Target, a DUF493 domain-containing protein from Bacteroidota: MEPSQFRDLLNENNAWPSVYMFKFICPSDASTIAEVKGLFQGEISDLVMRDSSNGNYVSITIKTRVHDAGEVITYYEKASHIKGLMAL

Starting binder, an antibody Fv: VH: QVQLVQSGAEVKKPGASVKVSCKASGYVFFLGAIHWVRQAPGQGLEWMGWISPLNGYTNYTQMFQGRVTMTRDTSISTAYMEVSRLRSDDTAVYYCARHNEGLDRFFVLAVWGKGTTVTVSS VL: QSALTQPPSASGSPGQSVTISCTGTSSDVGLYDDVSWYQQHPGKAPKLMIYEVSIRPSGVPDRFSGSKSGNTASLTVSGLQAEDEADYYCSSDAEDFTLVFGGGTKLTVL

Modelled complex:
């Protein structure tokens, strides 16, 4: 999906500012989990973590206030540099 | 509607390589993962691995012994699966698959491509 | 990773019920509630019928049901119809964030 298409989709489905929900899956590794949390620098309004059944992966749900679609896109761009991270 | 459109049938000789494409539409491509599954004639489904389009991270089955490479091009919403050093027993239909937007489970393969037939013969 | 064990064939008459088993280990079927079932007609891609052991996606008839006990999952097709004649595969999450399929069951409607 082109970046402009994703921006349009975000604007069509959200009124800004709003609380946006990010969902990630990553290795159950303290360093990786800390990198994910660090993307948000204390802006987190809600955080839920659940281990995978075998404990090798963790799902991380983060709710944070965002001011526009560009901020959402920037979070995903930053997340893409985290090794082993998947976004849902 | 989420759709996965795969490249056409391939005929290859032993020792060659094949690269199958899977173009995704109807969802945000970098979310989730694309799984690859193959099925030899008259045989069952065999999971090969997945790729995360967000960053290109992969997880493969051990059986392919470094012969499989999965990649993606996010600019055209396309995943790729390449098998090198082809053998006759690599003859199969190769599927790409993923979860649907309403199913929040990584290994629940709700959407499938139609499959790409790869025939390896001398 | 070994395939999950399914009977190679199953059969029933129209209107009857048939149950297909899927046996794994304590490391896959027995560990997680992440068993799925797929239906495949000849020449077609698989179709998801059941996920999370017993949940039907939208559009799948309620005559398809799933359950699990220990290391064995089961798919039950009640009120058997001719179009149910197909191959059926179970799948389970396995160690190291991988997926394993069963060997498949050919269901024949007599």
């Amino acid at each position: 999906m082109e970046p402009s298409q994703f921006r349009d989709l975000l604007n069509e489905n959200n009124a800004w500012p709003s609380v946006y929900m990010f969902k990630f899956i990553c290795p159950s590794d303290a360093s990786t989990i800390a990198e994910v949390k660090g993307l948000f620098q204390g802006e987190i309004s809600d955080l839920v973590m659940r281990d995978s059944s075998n404990g090798n992966y963790v799902s991380i749900t983060i709710k944070t206030r965002v001011h526009d679609a560009g901020e959402v896109i920037t979070y995903y761009e930053k997340a893409s540099h985290i090794k082993g991270l998947m976004a849902l | 509607q989420v759709q996965l459109v795969q490249s056409g049938a391939e005929v290859k000789k032993p020792g060659a390589s094949v690269k199958v494409s899977c173009k995704a539409s109807g969802y945000v491509f970098f979310l989730g993962a694309i799984h690859w599954v193959r099925q030899a004639p008259g045989q069952g489904l065999e999971w090969m691995g997945w790729i995360s389009p967000l960053n290109g991270y992969t997880n493969y089955t051990q059986m392919f012994q470094g012969r499989v490479t999965m990649t993606r091009d996010t600019s055209i919403s396309t995943a790729y699966m390449e098998v090198s050093r082809l053998r006759s027993d690599d003859t199969a239909v190769y599927y790409c698959a993923r979860h649907n937007e309403g199913l929040d489970r990584f290994f629940v393969l709700a959407v499938w491509g139609k499959g790409t037939t790869v025939t390896v013969s001398s | 990773q070994s395939a999950l064990t399914q009977p190679p064939s199953a059969s029933g008459s129209p209107g009857q019920s048939v149950t297909i088993s899927c046996t794994g280990t304590s490391s896959d079927v027995g560990l997680y509630d992440d068993v799925s079932w797929y239906q495949q007609h000849p020449g077609k891609a698989p179709k998801l019928m059941i996920y999370e052991v017993s949940i039907r996606p939208s559009g799948v008839p309620d005559r398809f049901s799933g359950s699990k006990s220990g290391n064995t999952a089961s798919l039950t097709v009640s009120g058997l119809q001719a179009e149910d004649e197909a191959d059926y595969y179970c799948s389970s999450d396995a160690e190291d964030f991988t997926l394993v399929f069963g060997g498949g069951t050919k269901l024949t409607v007599l």

The starting heavy chain covers target F6, Y76 and S80, which lie in helices, and the loop from G84 to L88. The light chain meets target I25 and Y57, in strands, along with M86 and the loop around N54. Binder residues are marked heavy or light, and numbering runs sequentially along each chain. All structures and binding outcomes here come from computational prediction, and none is measured.

## Candidate 1

Do heavy F29W in CDR-H1 and heavy F106Y in CDR-H3 strengthen or weaken the complex?

Result: They are predicted to weaken it. Heavy W29 loses a faint contact with target M1, while heavy Y106 keeps target M86 and adds I25 and L88. The pose shifts, bringing new hydrogen bonds but separating heavy L54 and light F97 from target M86. The larger rings may disturb the surrounding fit.

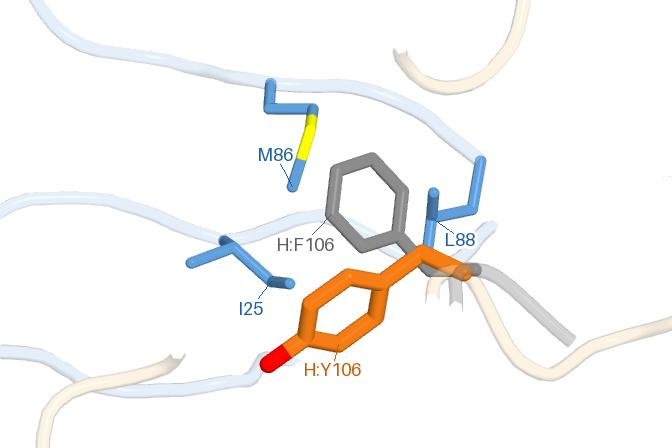
Heavy F106Y near target I25, M86 and L88, with the old binder overlaid on the new pose, the old side chain gray, the new one orange and the target blue. Throughout, dashed lines are the polar contacts of just the one model drawn; only those that persist from model to model count as bonds in the text.

## Candidate 2

I'm worried heavy Y27R in CDR-H1 and heavy S52G in CDR-H2 might wreck binding. Should I be?

Result: Yes, binding is predicted to worsen sharply. Where tyrosine grazes target M1, heavy R27 rests against target L9 and forms a salt bridge with E12. However, heavy G52 has no side chain to pack against target M86, which also loses heavy L54 and light F97. Poorer cover for that methionine may outweigh the salt bridge.

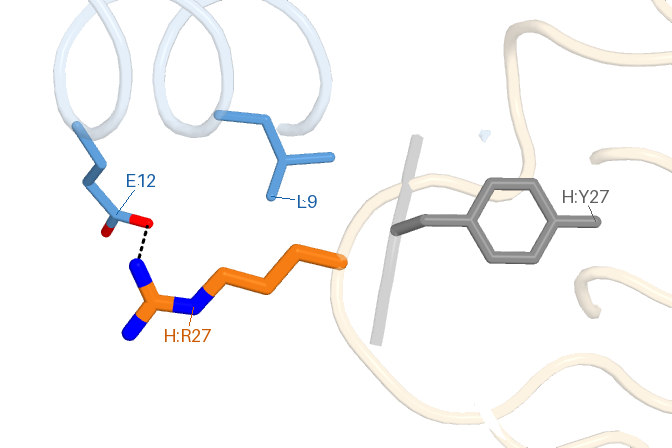
Heavy Y27R near target L9 and E12, with the old binder overlaid on the new pose.

## Candidate 3

Is heavy L31V in CDR-H1 positive, negative or null for affinity?

Result: Negative, by prediction. Leucine reaches target Y76, A87 and L88, whereas valine keeps only L88. Heavy V28 also leaves target F6. Although heavy F30 and L54 pick up target A87, the shorter, beta-branched valine seems unable to span this hydrophobic patch.

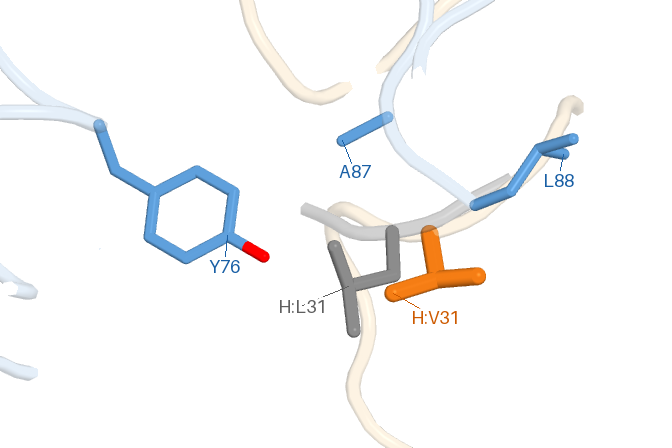
Heavy L31V with target Y76, A87 and L88.

## Candidate 4

Do heavy L54W in CDR-H2 and heavy F106I in CDR-H3 leave affinity intact?

Result: No, predicted affinity drops. Tryptophan extends leucine's contacts with target S80 and M86 to F24, Y76, A79, L85 and A87, and heavy I106 still meets target M86. Yet heavy F30 loses target Y76, and light F97 loses target M86. The bulky indole may displace useful neighbours, or the ring at heavy 106 may be missed.

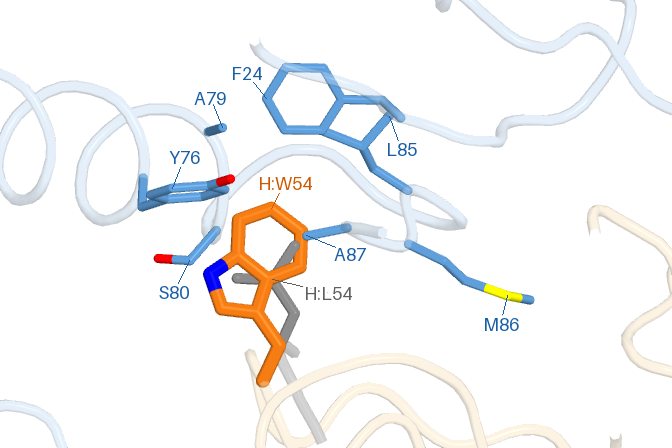
Heavy L54W with target residues including F24, Y76, S80 and M86.

## Candidate 5

Is the variant with heavy G32S in CDR-H1 and heavy Y57W in CDR-H2 predicted to bind more strongly?

Result: No, it is expected to bind far more weakly, and its position on the target is uncertain. Before replacement, heavy G32 shares a backbone hydrogen bond with target A87, and heavy Y57 lies against target G84. Added bulk could obstruct either close approach.

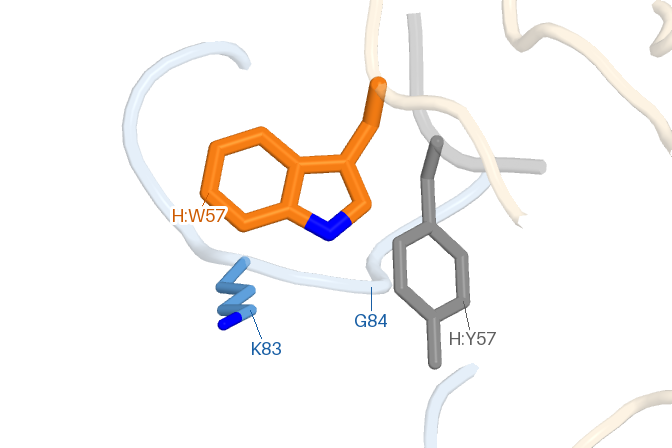
Heavy Y57W with target K83 and G84.

## Candidate 6

Do heavy F30V in CDR-H1 and heavy H99F in CDR-H3 strengthen or weaken the complex?

Result: They weaken the modelled complex. Heavy V30 gives up the ring's contacts with target F6 and Y76 and only skims A87. Heavy F99 meets target L88 more fully than histidine does, and hydrogen bonds appear elsewhere, but these seemingly cannot replace the aromatic packing.

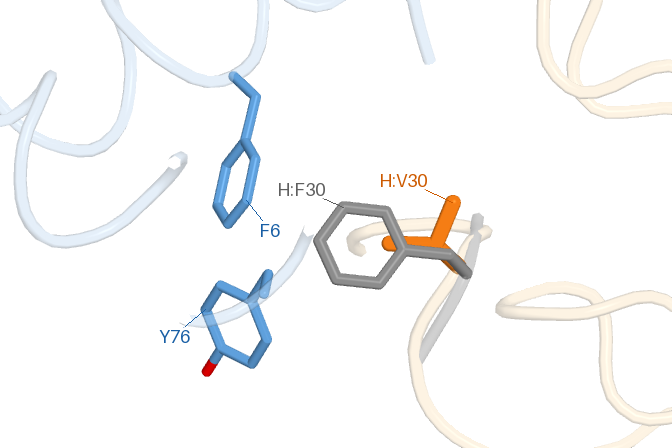
Heavy F30V with target F6 and Y76.

## Candidate 7

Should I worry that heavy Y57E in CDR-H2 and light F97M in CDR-L3 might wreck binding?

Result: No, predicted binding stays about the same. Heavy E57 exchanges packing against target G84 for a hydrogen bond to its backbone. Light M97, hydrophobic and flexible, preserves phenylalanine's contacts with target I25, Y57 and M86. Neither replacement is carried forward from this candidate.

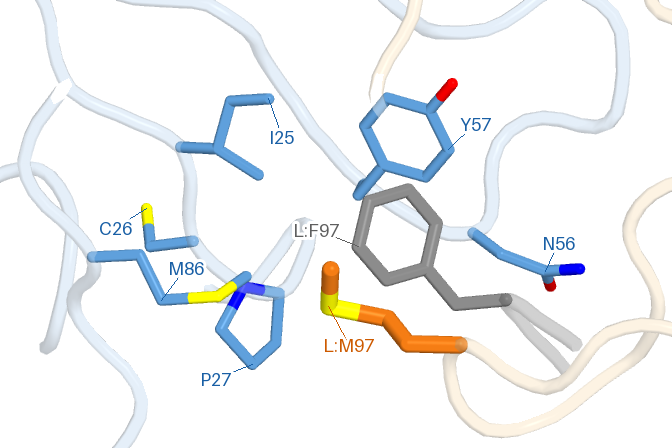
Light F97M with target residues including I25, Y57 and M86.

## Candidate 8

Are heavy F29Y and G32L, both in CDR-H1, positive, negative or null for affinity?

Result: Strongly negative, by prediction, with no reliable placement of the binder. The original heavy F29 hardly meets target M1, whereas heavy G32 bonds to the backbone of target A87. Together with candidate 5, this suggests that heavy 32 has little room for a side chain, though neither candidate isolates it.

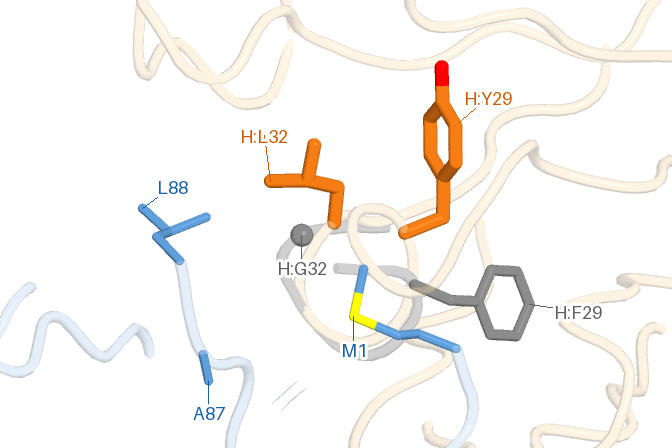
Heavy G32L and F29Y, overlaid on the earlier design's pose, with target M1, A87 and L88.

## Candidate 9

Do heavy F30Y and L31T, both in CDR-H1, leave affinity intact?

Result: No, predicted affinity falls steeply, and no dependable pose emerges. The original pair covers target F6, Y76, A87 and L88. Both replacements bring hydroxyl groups to this largely nonpolar surface, where burying them may be costly, and threonine shares valine's short, branched shape.

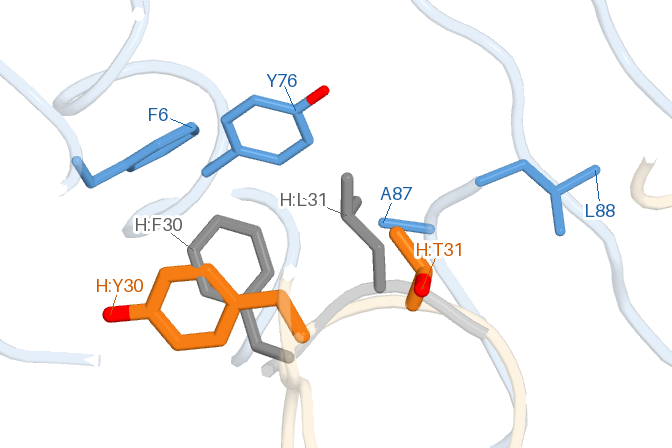
Heavy L31T and F30Y with target F6, Y76, A87 and L88.

## Candidate 10

Is the variant with heavy Y57R in CDR-H2 and light A94V in CDR-L3 predicted to bind more strongly?

Result: No, it is expected to bind more weakly. Heavy R57 retains little of tyrosine's contact with target G84, and its positive charge may suit nearby target K83 poorly. Light 94 goes from brushing target N54 to a backbone hydrogen bond with target N56, apparently too little compensation.

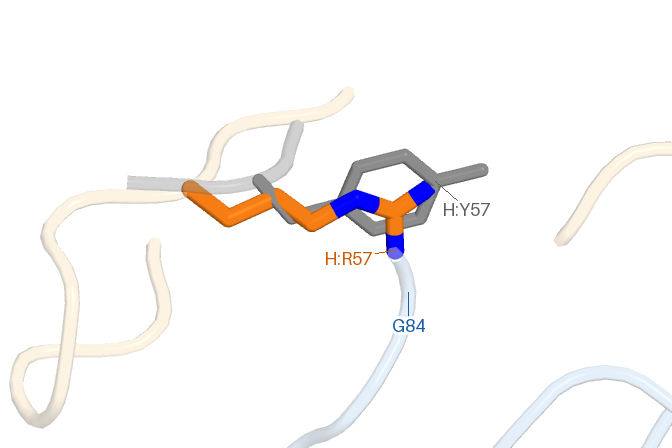
Heavy Y57R with target G84.

## Candidate 11

Do heavy L103S in CDR-H3 and light D33N in CDR-L1 strengthen or weaken the complex?

Result: They are predicted to strengthen it, and this candidate succeeds the starting binder as the best design so far. Neither original residue has a steady contact, and heavy S103 and light N33 only graze target L88 and S53, respectively.

Nearby, the heavy G102 backbone gains a hydrogen bond to target K23, and heavy D104 gains one to target S59. The benefit may therefore be indirect, through a better seated CDR-H3. Framework residue heavy T74 also bonds to the backbone of target M1, though it does so in some losing candidates too.

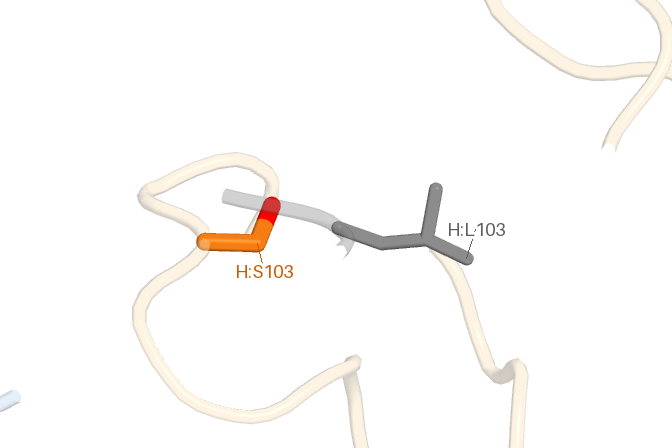
Heavy L103S, with the old binder overlaid on the new pose and no target residue close enough to draw.

## Candidate 12

I'm worried heavy L54P in CDR-H2 and light F97Y in CDR-L3 might wreck binding. Should I be?

Result: Yes, predicted binding is far worse than for the best design so far, and the pose is unresolved. Beforehand, heavy L54 touches target S80, and light F97 touches target Y57 and M86. Proline may distort its loop, or tyrosine's hydroxyl may fit badly. This pair cannot distinguish the two.

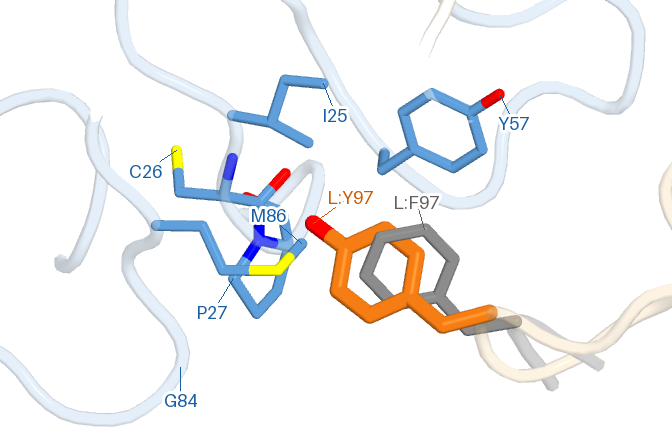
Light F97Y with target residues including I25, Y57 and M86.

## Candidate 13

Is heavy W50E in CDR-H2 positive, negative or null for affinity?

Result: Negative, as modelled. Tryptophan lies against target M86, which glutamate scarcely reaches. A small charged group is probably a poor substitute for a broad ring beside methionine, even though light E95 gains a backbone hydrogen bond to target N56.

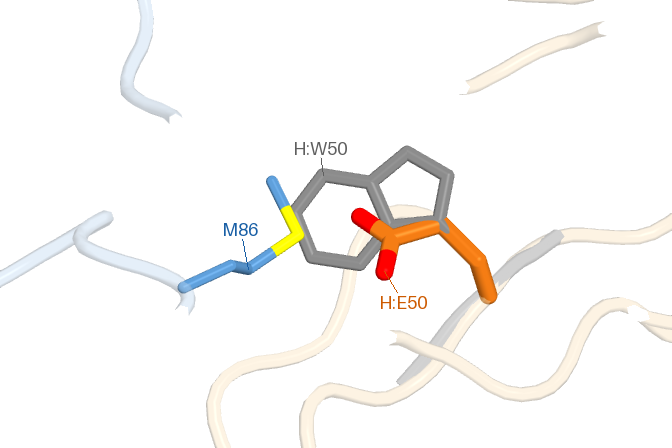
Heavy W50E with target M86.

## Candidate 14

Do heavy F30Y in CDR-H1 and light A94V in CDR-L3 leave affinity intact?

Result: No, computed affinity drops. Heavy Y30 keeps target Y76 but loses F6. Light V94 loses the backbone hydrogen bond that alanine makes to target N56 in the best design so far. Either loss could matter, and each replacement also appears in an earlier losing pair.

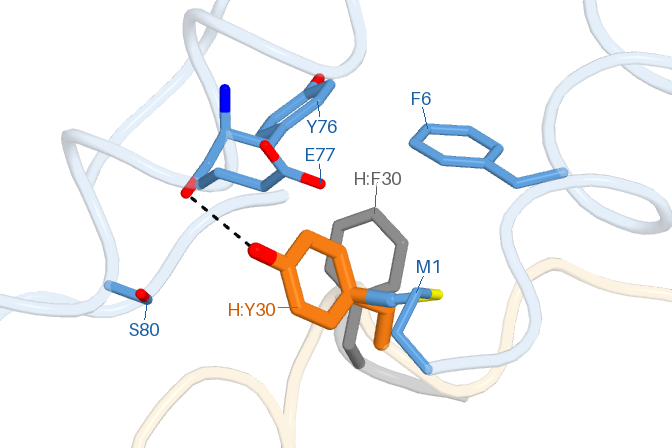
Heavy F30Y with target residues including F6, Y76 and S80.

## Candidate 15

Is the variant with heavy L54N and Y57F, both in CDR-H2, predicted to bind more strongly?

Result: No, it is expected to bind much more weakly. Heavy F57 preserves tyrosine's contacts with target K83 and G84. Polar heavy N54, however, loosens leucine's contact with target S80, and heavy F30 loses target F6. That points tentatively to heavy 54. A new salt bridge from heavy D104 to target R50 does not rescue the pair.

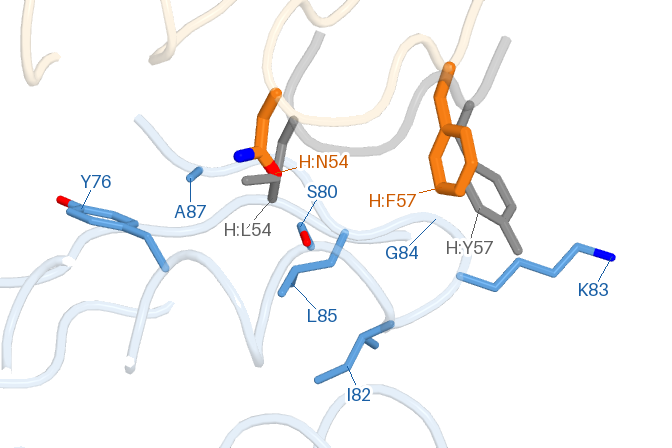
Heavy L54N and Y57F with target residues including Y76, S80, K83 and G84.

## Candidate 16

Do heavy Y57E in CDR-H2 and light D93V in CDR-L3 strengthen or weaken the complex?

Result: They are predicted to weaken it. Heavy E57 stays against target K83 and hydrogen bonds to the backbone of G84, while light V93 turns a faint contact with target N54 into packing. Elsewhere, heavy S52 loses target M86 and heavy F107 loses target Y57. Removing the aspartate may unsettle neighbouring loops, but the direct contacts do not explain the decline.

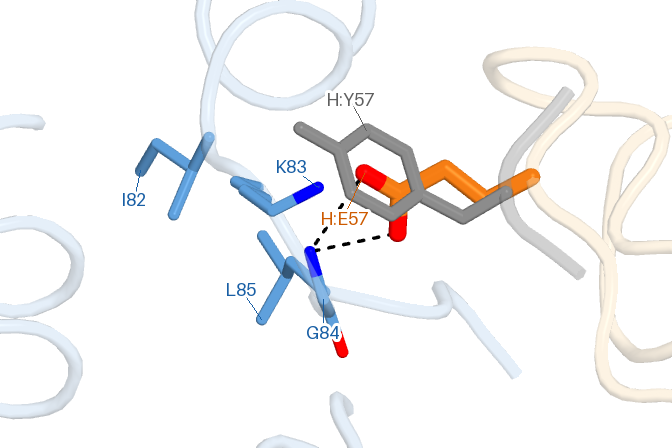
Heavy Y57E with target I82, K83, G84 and L85.

## Candidate 17

Should I worry that heavy L31M in CDR-H1 and heavy S52N in CDR-H2 might wreck binding?

Result: No, they are predicted to enhance it, and both join the best design so far. Heavy M31 is long enough to keep leucine's contacts with target Y76, A87 and L88. Heavy N52 retains target M86 and adds a hydrogen bond to the backbone of L85.

Light F97 leaves target M86, but heavy A33 now meets it, while heavy F30 gains target A87 and heavy D104 gains target I25. The pair seems to fit this loop more closely, although neither replacement can take sole credit.

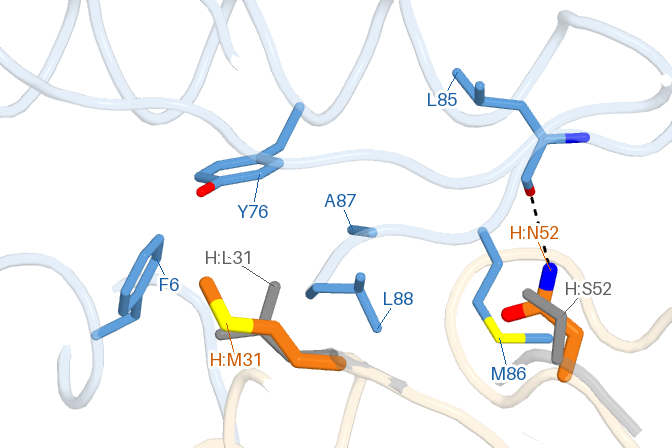
Heavy L31M and S52N with target F6, Y76, L85, M86, A87 and L88.

## Candidate 18

Is heavy Y57E in CDR-H2, on its own, positive, negative or null for affinity?

Result: Positive, by prediction, and it is kept. Glutamate preserves tyrosine's contact with target K83 and adds a hydrogen bond to the backbone of G84. Its negative charge may also suit the lysine. The same bond appears without an overall gain in candidates 7 and 16, so either their light-chain replacements mask the benefit or it depends on later changes such as heavy S52N.

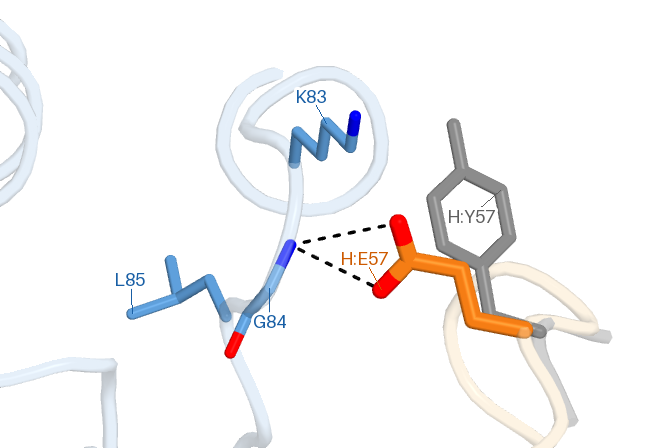
Heavy Y57E with target K83, G84 and L85.

## Which design is best overall?

Candidate 18 is predicted to bind far better than the starting binder, with a confidently modelled interface. It carries heavy L31M, S52N, Y57E and L103S, plus light D33N.

Final sequence: VH: QVQLVQSGAEVKKPGASVKVSCKASGYVFFMGAIHWVRQAPGQGLEWMGWINPLNGETNYTQMFQGRVTMTRDTSISTAYMEVSRLRSDDTAVYYCARHNEGSDRFFVLAVWGKGTTVTVSS VL: QSALTQPPSASGSPGQSVTISCTGTSSDVGLYNDVSWYQQHPGKAPKLMIYEVSIRPSGVPDRFSGSKSGNTASLTVSGLQAEDEADYYCSSDAEDFTLVFGGGTKLTVL

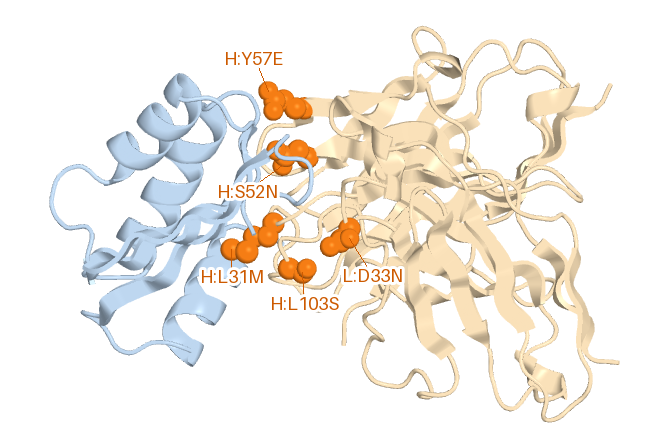
The whole final complex, with the target pale blue, the binder pale orange and side chains that differ from the start as orange spheres.

## What does this target want from a binder?

The predictions favor a hydrophobic CDR-H1 over target F6, Y76, A87 and L88. That means phenylalanine at heavy 30, a long nonpolar side chain such as methionine or leucine at heavy 31, and glycine at heavy 32, where the backbones meet.

Along target S80 to M86, they favor leucine at heavy 54 and polar side chains that reach the target's backbone: asparagine at heavy 52 and glutamate at heavy 57. Target M86 stays covered, in the final design by heavy A33, N52 and F106. Tryptophan is preferred to glutamate at heavy 50, though it is not among the final contacts.

Over the strands, the favored design has heavy G102 bonding to target K23, heavy D104 pairing with target R50 and S59, and a hydrophobic light 97 against target Y57.

The predictions disfavor short, beta-branched residues at heavy 31. On the less certain evidence of paired replacements, they also disfavor valine or tyrosine at heavy 30, a side chain at heavy 32, glycine at heavy 52, tryptophan, proline or asparagine at heavy 54, and arginine or tryptophan at heavy 57. New contacts tend to help predicted binding when the existing hydrophobic fit largely survives them.